# Substitutions in a nanobody against Mediator subunit 31

The target was Mediator of RNA polymerase II transcription subunit 31, from Bilateria.

Target sequence: MDRKEKRSGFETEEQQRTRFQVELEFVQCLANPNYLNFLAQRGIFKDQNFVNYLKYLQYWKEAKYAKFLKYPQCLHMLELLQYEHFRKELVNSQCAKFIDDQQLLHWQHYQRKRSALLQEQAEKTQAAKDGRQQSSQPGT

Starting nanobody, numbered sequentially along the chain: QLQLVESGGGLVQAGGSMRLSCAASRNIDLFSMGWHRQAPGKQRELVAKILPVGPTYADSVKGRFTISRDNTKNTVYLQMNSLKVEDTAVYYCAAIDILDFRTYWGQGTQVTVSS

Predicted complex (target, then binder):
């Protein structure tokens, strides 16, 4: 309907601020798989204008824009949304549940792996300390 | 294209509560919805807005007002608690199309808070 790219060349500072804020908030909504399932069931992904808008939003991947994201995992979802097969699968509510479960399991796994790595580092530091004491013994 | 009709306004005592509704003429799935108000002799000001994820409130209403939306009913609500005389205003529903940023306004509903 309105031409967004042409309008950006003639936008006031207030209109530019509004566009930036709306897009910032919306791109982050894409991190919510239940919201994606809702949009899919409403047929929103069948609208080519909306699909083109998702392609346009990929500029949030650039570092100067990505730094404003509170939910950077939205960028991963945005990448998946570029694939028609993924958009079609989102109609199935089990797909949203699967994504939710994988995100939860990823956080649990990441926290467990990080804790194990920190513990392993602490043990290596103590072992190196004990080894230095042994190697500084006189006589051998 | 999009018509918004507010309801639920009226007279209420200070300290009381009131719930406003805004019915949209079509789906609001891709709209940023909000409430503004205009007191006599003052400029219209944002009260609350909501995208599908997370609301934002003006400082003057934080903790007292709650915005919510039901996309399946194409309706937005404003729950107003602990009302003050300074909350007296005409309250307008607003919608911003996420894709083209067009703004649509309702006709407004009067809220009067008496001491």
């Amino acid at each position: 309907m309105d031409r967004k790219e042409k309008r950006s060349g003639f936008e006031t500072e207030e209109q530019q601020r509004t566009r930036f804020q709306v897009e910032l908030e919306f791109v982050q909504c894409l991190a919510n798989p239940n919201y994606l399932n809702f949009l899919a069931q409403r047929g929103i992904f069948k609208d080519q204008n909306f699909v083109n808008y998702l392609k346009y939003l990929q500029y949030w991947k650039e570092a100067k824009y990505a730094k404003f994201l509170k939910y950077p995992q939205c960028l991963h979802m945005l990448e998946l949304l570029q694939y028609e097969h993924f958009r079609k699968e989102l109609v199935n509510s089990q797909c949203a549940k699967f994504i939710d479960d994988q995100q939860l399991l990823h956080w649990q796994h990441y926290q467990r792996k990080r804790s194990a790595l920190l513990q392993e580092q602490a043990e290596k530091t103590q072992a190196a300390k004990d080894g230095r004491q042994q190697s500084s013994q006189p006589g051998t | 294209q999009l018509q918004l009709v507010e309801s639920g306004g009226g007279l209420v005592q200070a300290g009381g509560s009131m719930r406003l509704s805004c019915a949209a003429s079509r789906n609001i799935d891709l709209f940023s919805m909000g409430w503004h108000r205009q007191a006599p002799g003052k400029q219209r000001e944002l009260v609350a807005k909501i995208l599908p994820v997370g609301p934002t409130y003006a400082d003057s209403v934080k903790g007292r007002f709650t915005i919510s939306r039901d996309n399946t009913k194409n309706t937005v609500y404003l729950q107003m608690n602990s009302l003050k005389v300074e909350d007296t205003a005409v309250y307008y529903c607003a919608a911003i199309d996420i894709l083209d940023f067009r703004t649509y306004w309702g006709q407004g509903t009067q809220v009067t808070v008496s001491s």

All structures and changes in binding described here came from computation, and none was measured.

Round 1. With L51H and R102H, the binder was expected to bind less tightly than the starting design, which remained the parent sequence. Its Leu51, in CDR2, had rested against the target's Glu25, while Arg102, in CDR3, had no consistent partner. The variant could not be placed reliably on the target, so its new contacts were unknown, and neither substitution could be blamed alone.

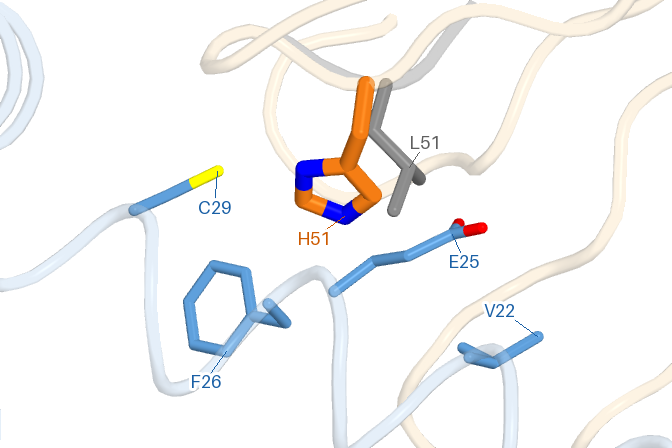
L51H beside target Val22, Glu25, Phe26 and Cys29, with the old side chain in gray, the new one in orange and target residues in blue. Each close-up shows one of several predicted models, with close polar atoms joined by dashes; the description keeps to bonds found in a majority of the models.

Round 2. Introducing V53I and L99P gave a predicted decline in binding. In the parent sequence, Val53 touched target Cys29 and Leu99 lay against target Tyr53. No dependable complex emerged for the variant. Proline restricts the backbone and may have reshaped CDR3, although the extra bulk at position 53 could also have mattered.

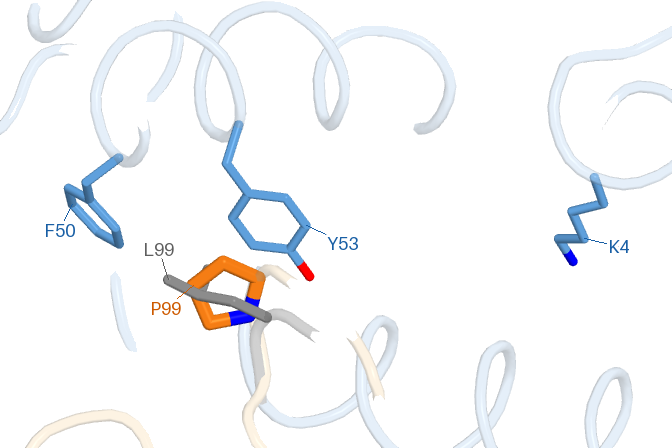
L99P with target Lys4, Phe50 and Tyr53.

Round 3. Against the target, the D29N form was predicted to perform worse than the parent sequence. The binder's Asp29, in CDR1, had leaned on target Phe38 and formed a salt bridge with target Arg42. Asparagine is similar in size but uncharged, so losing that salt bridge was the likely cause, though the variant's position on the target was uncertain.

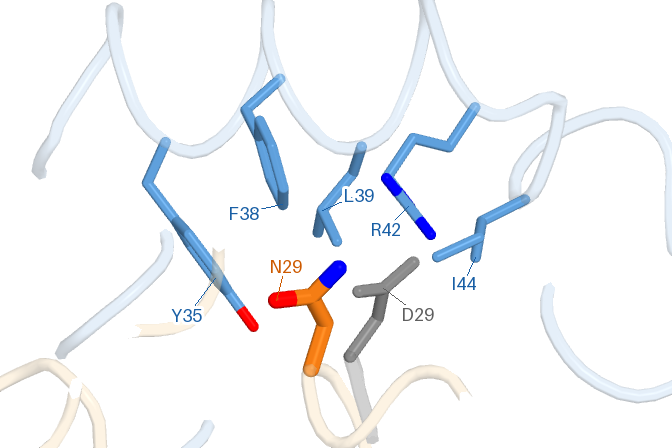
D29N among target Tyr35, Phe38, Leu39, Arg42 and Ile44.

Round 4. With K49N, the binder was expected to bind far less tightly. Its Lys49, in CDR2, had made a salt bridge with target Glu25, and the variant found no convincing binding position. Asparagine has neither the charge nor the reach of lysine, which suggested that this pairing helped anchor the complex.

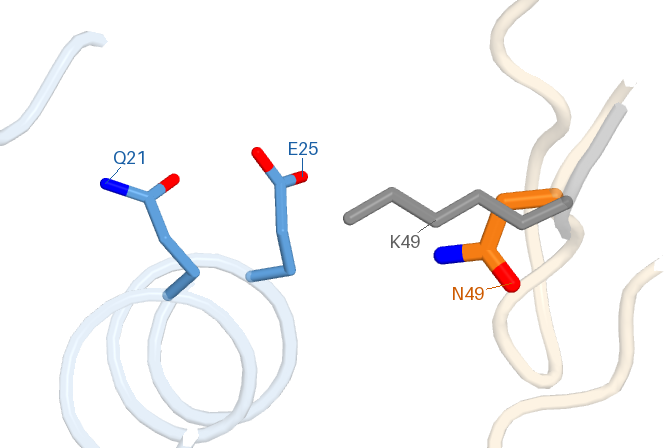
K49N near target Gln21 and Glu25.

Round 5. Combining D29N and L99P brought a decline in computed binding, with no trustworthy structure to inspect. The pair removed the charge facing target Arg42 and the leucine that had met target Tyr53. Since D29N had already been unfavorable alone, the result said little about the proline.

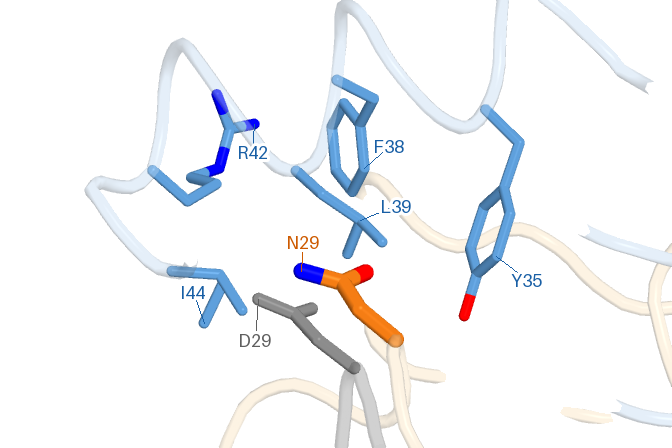
D29N and its target neighbors, including Phe38 and Arg42.

Round 6. The form carrying D29E and L30N performed far worse than the parent sequence in the prediction. The binder's Leu30 had nestled among target Phe26, Ile44 and Phe50, a hydrophobic patch that would probably offer a polar amide little in return for shedding its water. Glutamate kept the charge at position 29, but its extra length may have disturbed the pairing with target Arg42. The modelled complex was too uncertain to separate these possibilities.

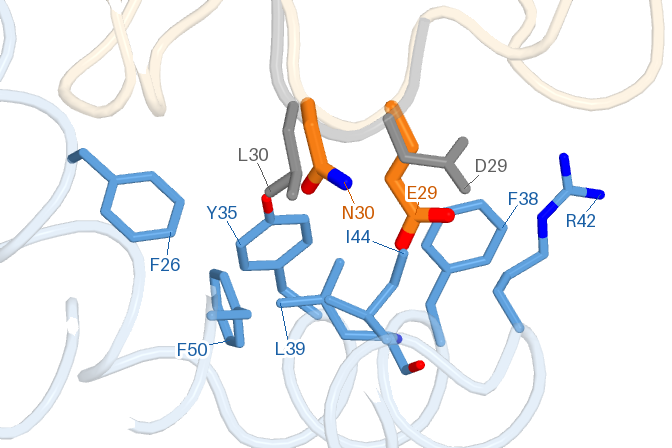
L30N and D29E overlaid on the parent's pose, with target Phe26, Phe38, Arg42, Ile44 and Phe50.

Round 7. With I98L and L99W, the binder was expected to bind much less tightly. Its Ile98 had fitted against target Val22, Phe26 and Tyr53, with Leu99 also meeting Tyr53. The variant had no reliable placement. Both new residues were hydrophobic, so this surface appeared to need a particular shape as well: leucine branches at a different carbon from isoleucine, and tryptophan is much bulkier than leucine.

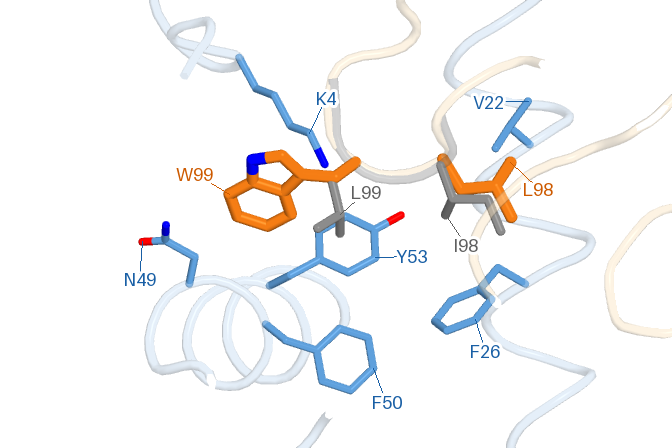
L99W and I98L overlaid on the parent's pose, with target Val22, Phe26, Phe50 and Tyr53.

Round 8. Introducing N27K and D29T produced a steep decline in predicted binding and left the complex poorly defined. The binder's Asn27 had only grazed target Arg42, the salt-bridge partner of Asp29. Threonine removed the attracting charge, and lysine may have added repulsion near the same arginine.

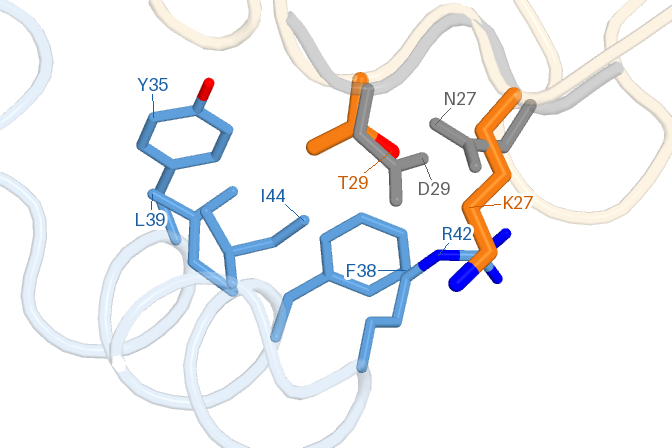
D29T and N27K with target Tyr35, Phe38, Leu39, Arg42 and Ile44.

Round 9. Against the target, the form with I98L and L99F was computed to perform far worse than the parent sequence. Whether the contacts with target Val22, Phe26 and Tyr53 survived could not be established. Like round 7, this round paired Leu98 with an aromatic residue at position 99, so the altered branching, the ring or both could have been responsible.

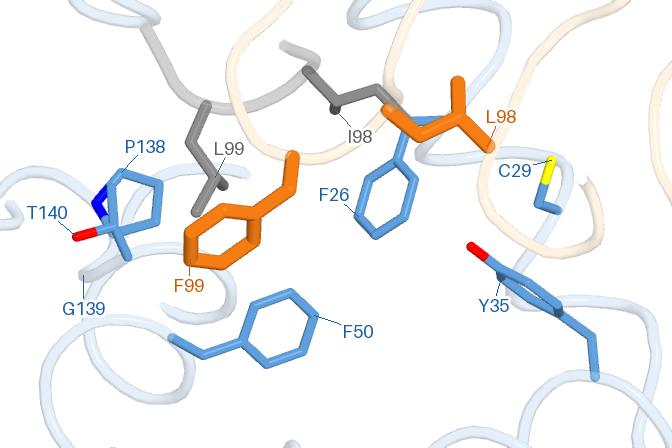
I98L and L99F with target residues including Phe26, Cys29, Tyr35 and Phe50.

Round 10. With L30V and L51N, the binder was expected to bind far more weakly, and the starting design was still the parent sequence. Valine may have been too short to reach target Phe26, Ile44 and Phe50 as Leu30 had, while asparagine replaced the leucine lying against target Glu25. No credible bound structure was available to show which mattered more.

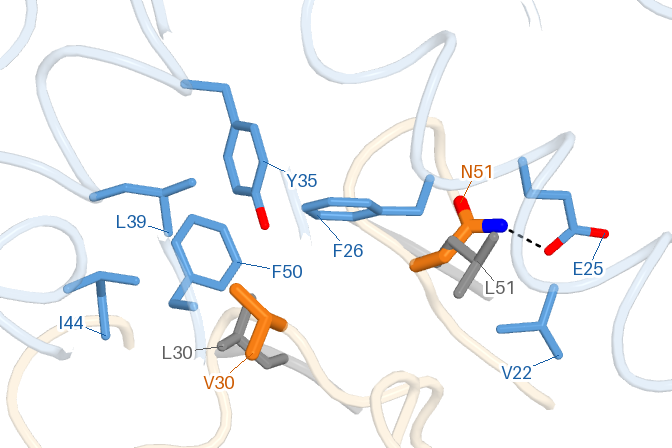
L30V and L51N with target residues including Glu25, Phe26, Ile44 and Phe50.

Round 11. Introducing V53M and D100N gave a predicted improvement in binding, and both substitutions entered the parent sequence. Where Val53 had touched only target Cys29, the longer, flexible Met53 also reached target Gln28 and Tyr71. Binder position 100 had no lasting contact before or after. The broader packing of methionine was the more visible explanation, but removing a negative charge from CDR3 might also have helped.

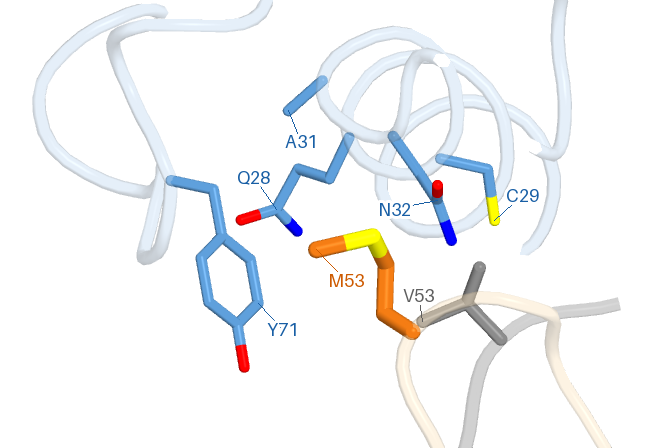
V53M with target Gln28, Cys29, Ala31, Asn32 and Tyr71.

Round 12. Against the target, the F101L form was predicted to perform better than the parent sequence, and it was carried forward. The binder's Phe101 had contacted target Arg19, Val22 and Glu23, and leucine kept Arg19 and Val22. Elsewhere, binder Asp29 lost its close packing against target Arg42. A smaller aliphatic side chain may have sat more comfortably on the helix, but the contacts alone did not explain the gain.

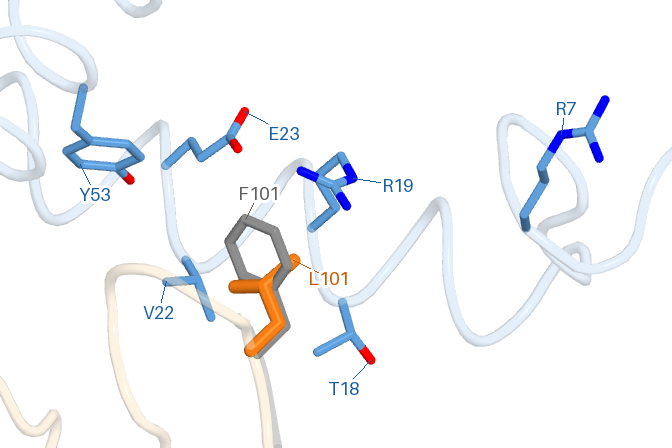
F101L with target residues including Arg19, Val22 and Glu23.

Round 13. With L30I and L99I, the binder was expected to bind less tightly, so neither was kept. Its Ile30 held on to target Phe50 but lost Phe26 and Ile44, whereas Ile99 retained target Tyr53 and added Phe50. Binder Asp29 regained its packing against target Arg42, and binder Ile96 lost touch with target Val22. One plausible reading was that isoleucine, branching close to the backbone, filled the patch at position 30 less well, though that substitution was not tested alone.

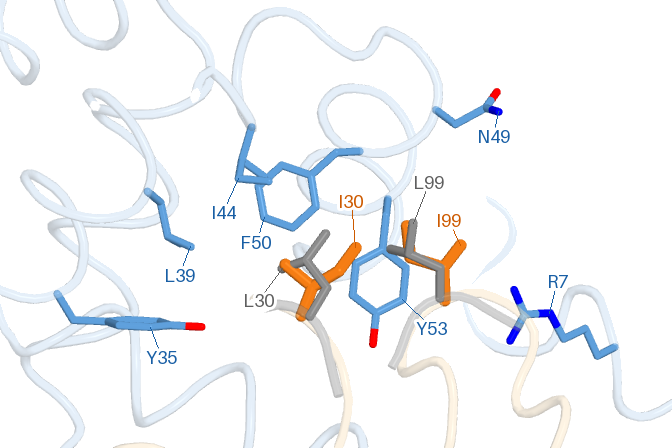
L30I and L99I with target residues including Ile44, Phe50 and Tyr53.

Round 14. Introducing I98E and L101D led to a large decline in computed binding, and the parent sequence stood. Its Ile98 had covered target Val22, Phe26 and Tyr53, and its Leu101 had met target Arg19 and Val22. The variant could not be positioned with any certainty. Burying carboxylates against this largely nonpolar surface would probably be costly, even with Arg19 nearby.

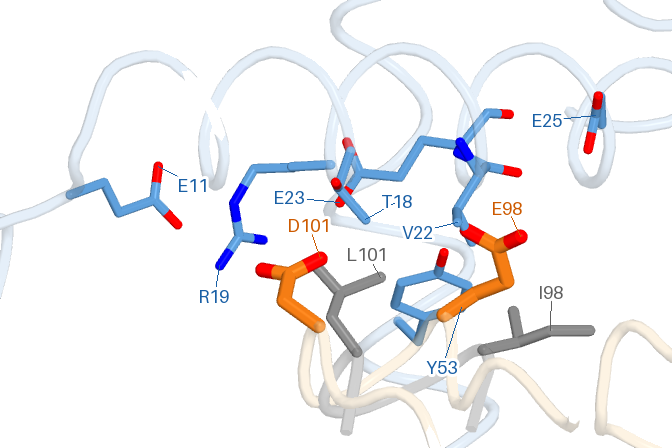
I98E and L101D overlaid on the parent's pose, with target Arg19, Val22, Glu23 and Tyr53.

Round 15. The form carrying L51N and P52G performed better than the parent sequence in the prediction, and both substitutions were kept. Binder position 51 shifted its contact from target Glu25 to Cys29. Pro52 had lain against target Cys29 and Tyr35, whereas Gly52 made a backbone hydrogen bond to target Asn32. Binder Asp29 also packed against target Arg42 again. The flexibility of glycine may have let CDR2 settle differently, although neither substitution could be credited alone. L51N had also appeared in the unfavorable round 10, a reminder that a losing pair does not condemn both its members.

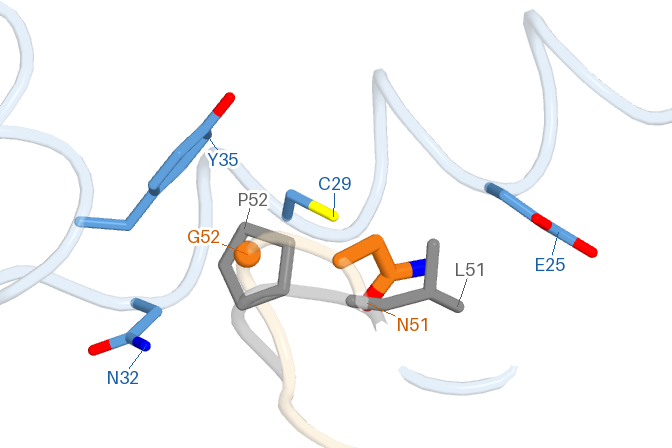
P52G and L51N with target Glu25, Cys29, Asn32 and Tyr35.

The best design was the product of round 15. It carried L51N, P52G, V53M, D100N and F101L, had a confidently modelled interface, and was predicted to bind far better than the starting nanobody.

Final sequence: QLQLVESGGGLVQAGGSMRLSCAASRNIDLFSMGWHRQAPGKQRELVAKINGMGPTYADSVKGRFTISRDNTKNTVYLQMNSLKVEDTAVYYCAAIDILNLRTYWGQGTQVTVSS

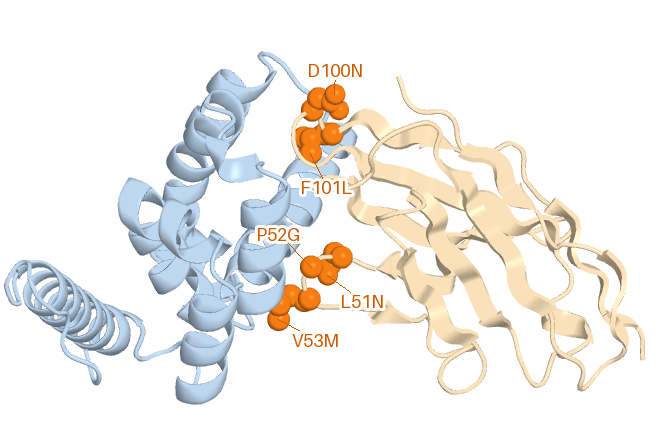
The final complex, with the target in pale blue, the binder in pale orange and side chains that differ from the start as orange spheres.

The predictions favored a binder that combined hydrophobic packing on the target's helices with well-placed charges. Those charges were an aspartate at binder position 29, paired with target Arg42, and a lysine at 49, paired with target Glu25. For packing, they favored medium-sized aliphatic side chains: Leu30 against target Ile44 and Phe50, Ile98 against target Val22, Phe26 and Tyr53, Leu99 against target Tyr53, and leucine over phenylalanine at 101, against target Arg19 and Val22. In the final model, binder Ile96 also touched target Val22, framework Asn71 met target Phe38, and Leu99 made a backbone hydrogen bond to target Arg7.

CDR2 offered room for change. There the predictions favored Asn51 together with Gly52, facing target Cys29 and Asn32, and a long, flexible Met53, introduced alongside Asn100, reaching target Gln28, Cys29 and Tyr71. They argued most directly against neutralizing Asp29 or Lys49. On the weaker evidence of paired substitutions, they also discouraged polar or beta-branched residues at 30, leucine at 98 combined with an aromatic ring at 99, proline at 99, and acidic side chains at 98 and 101.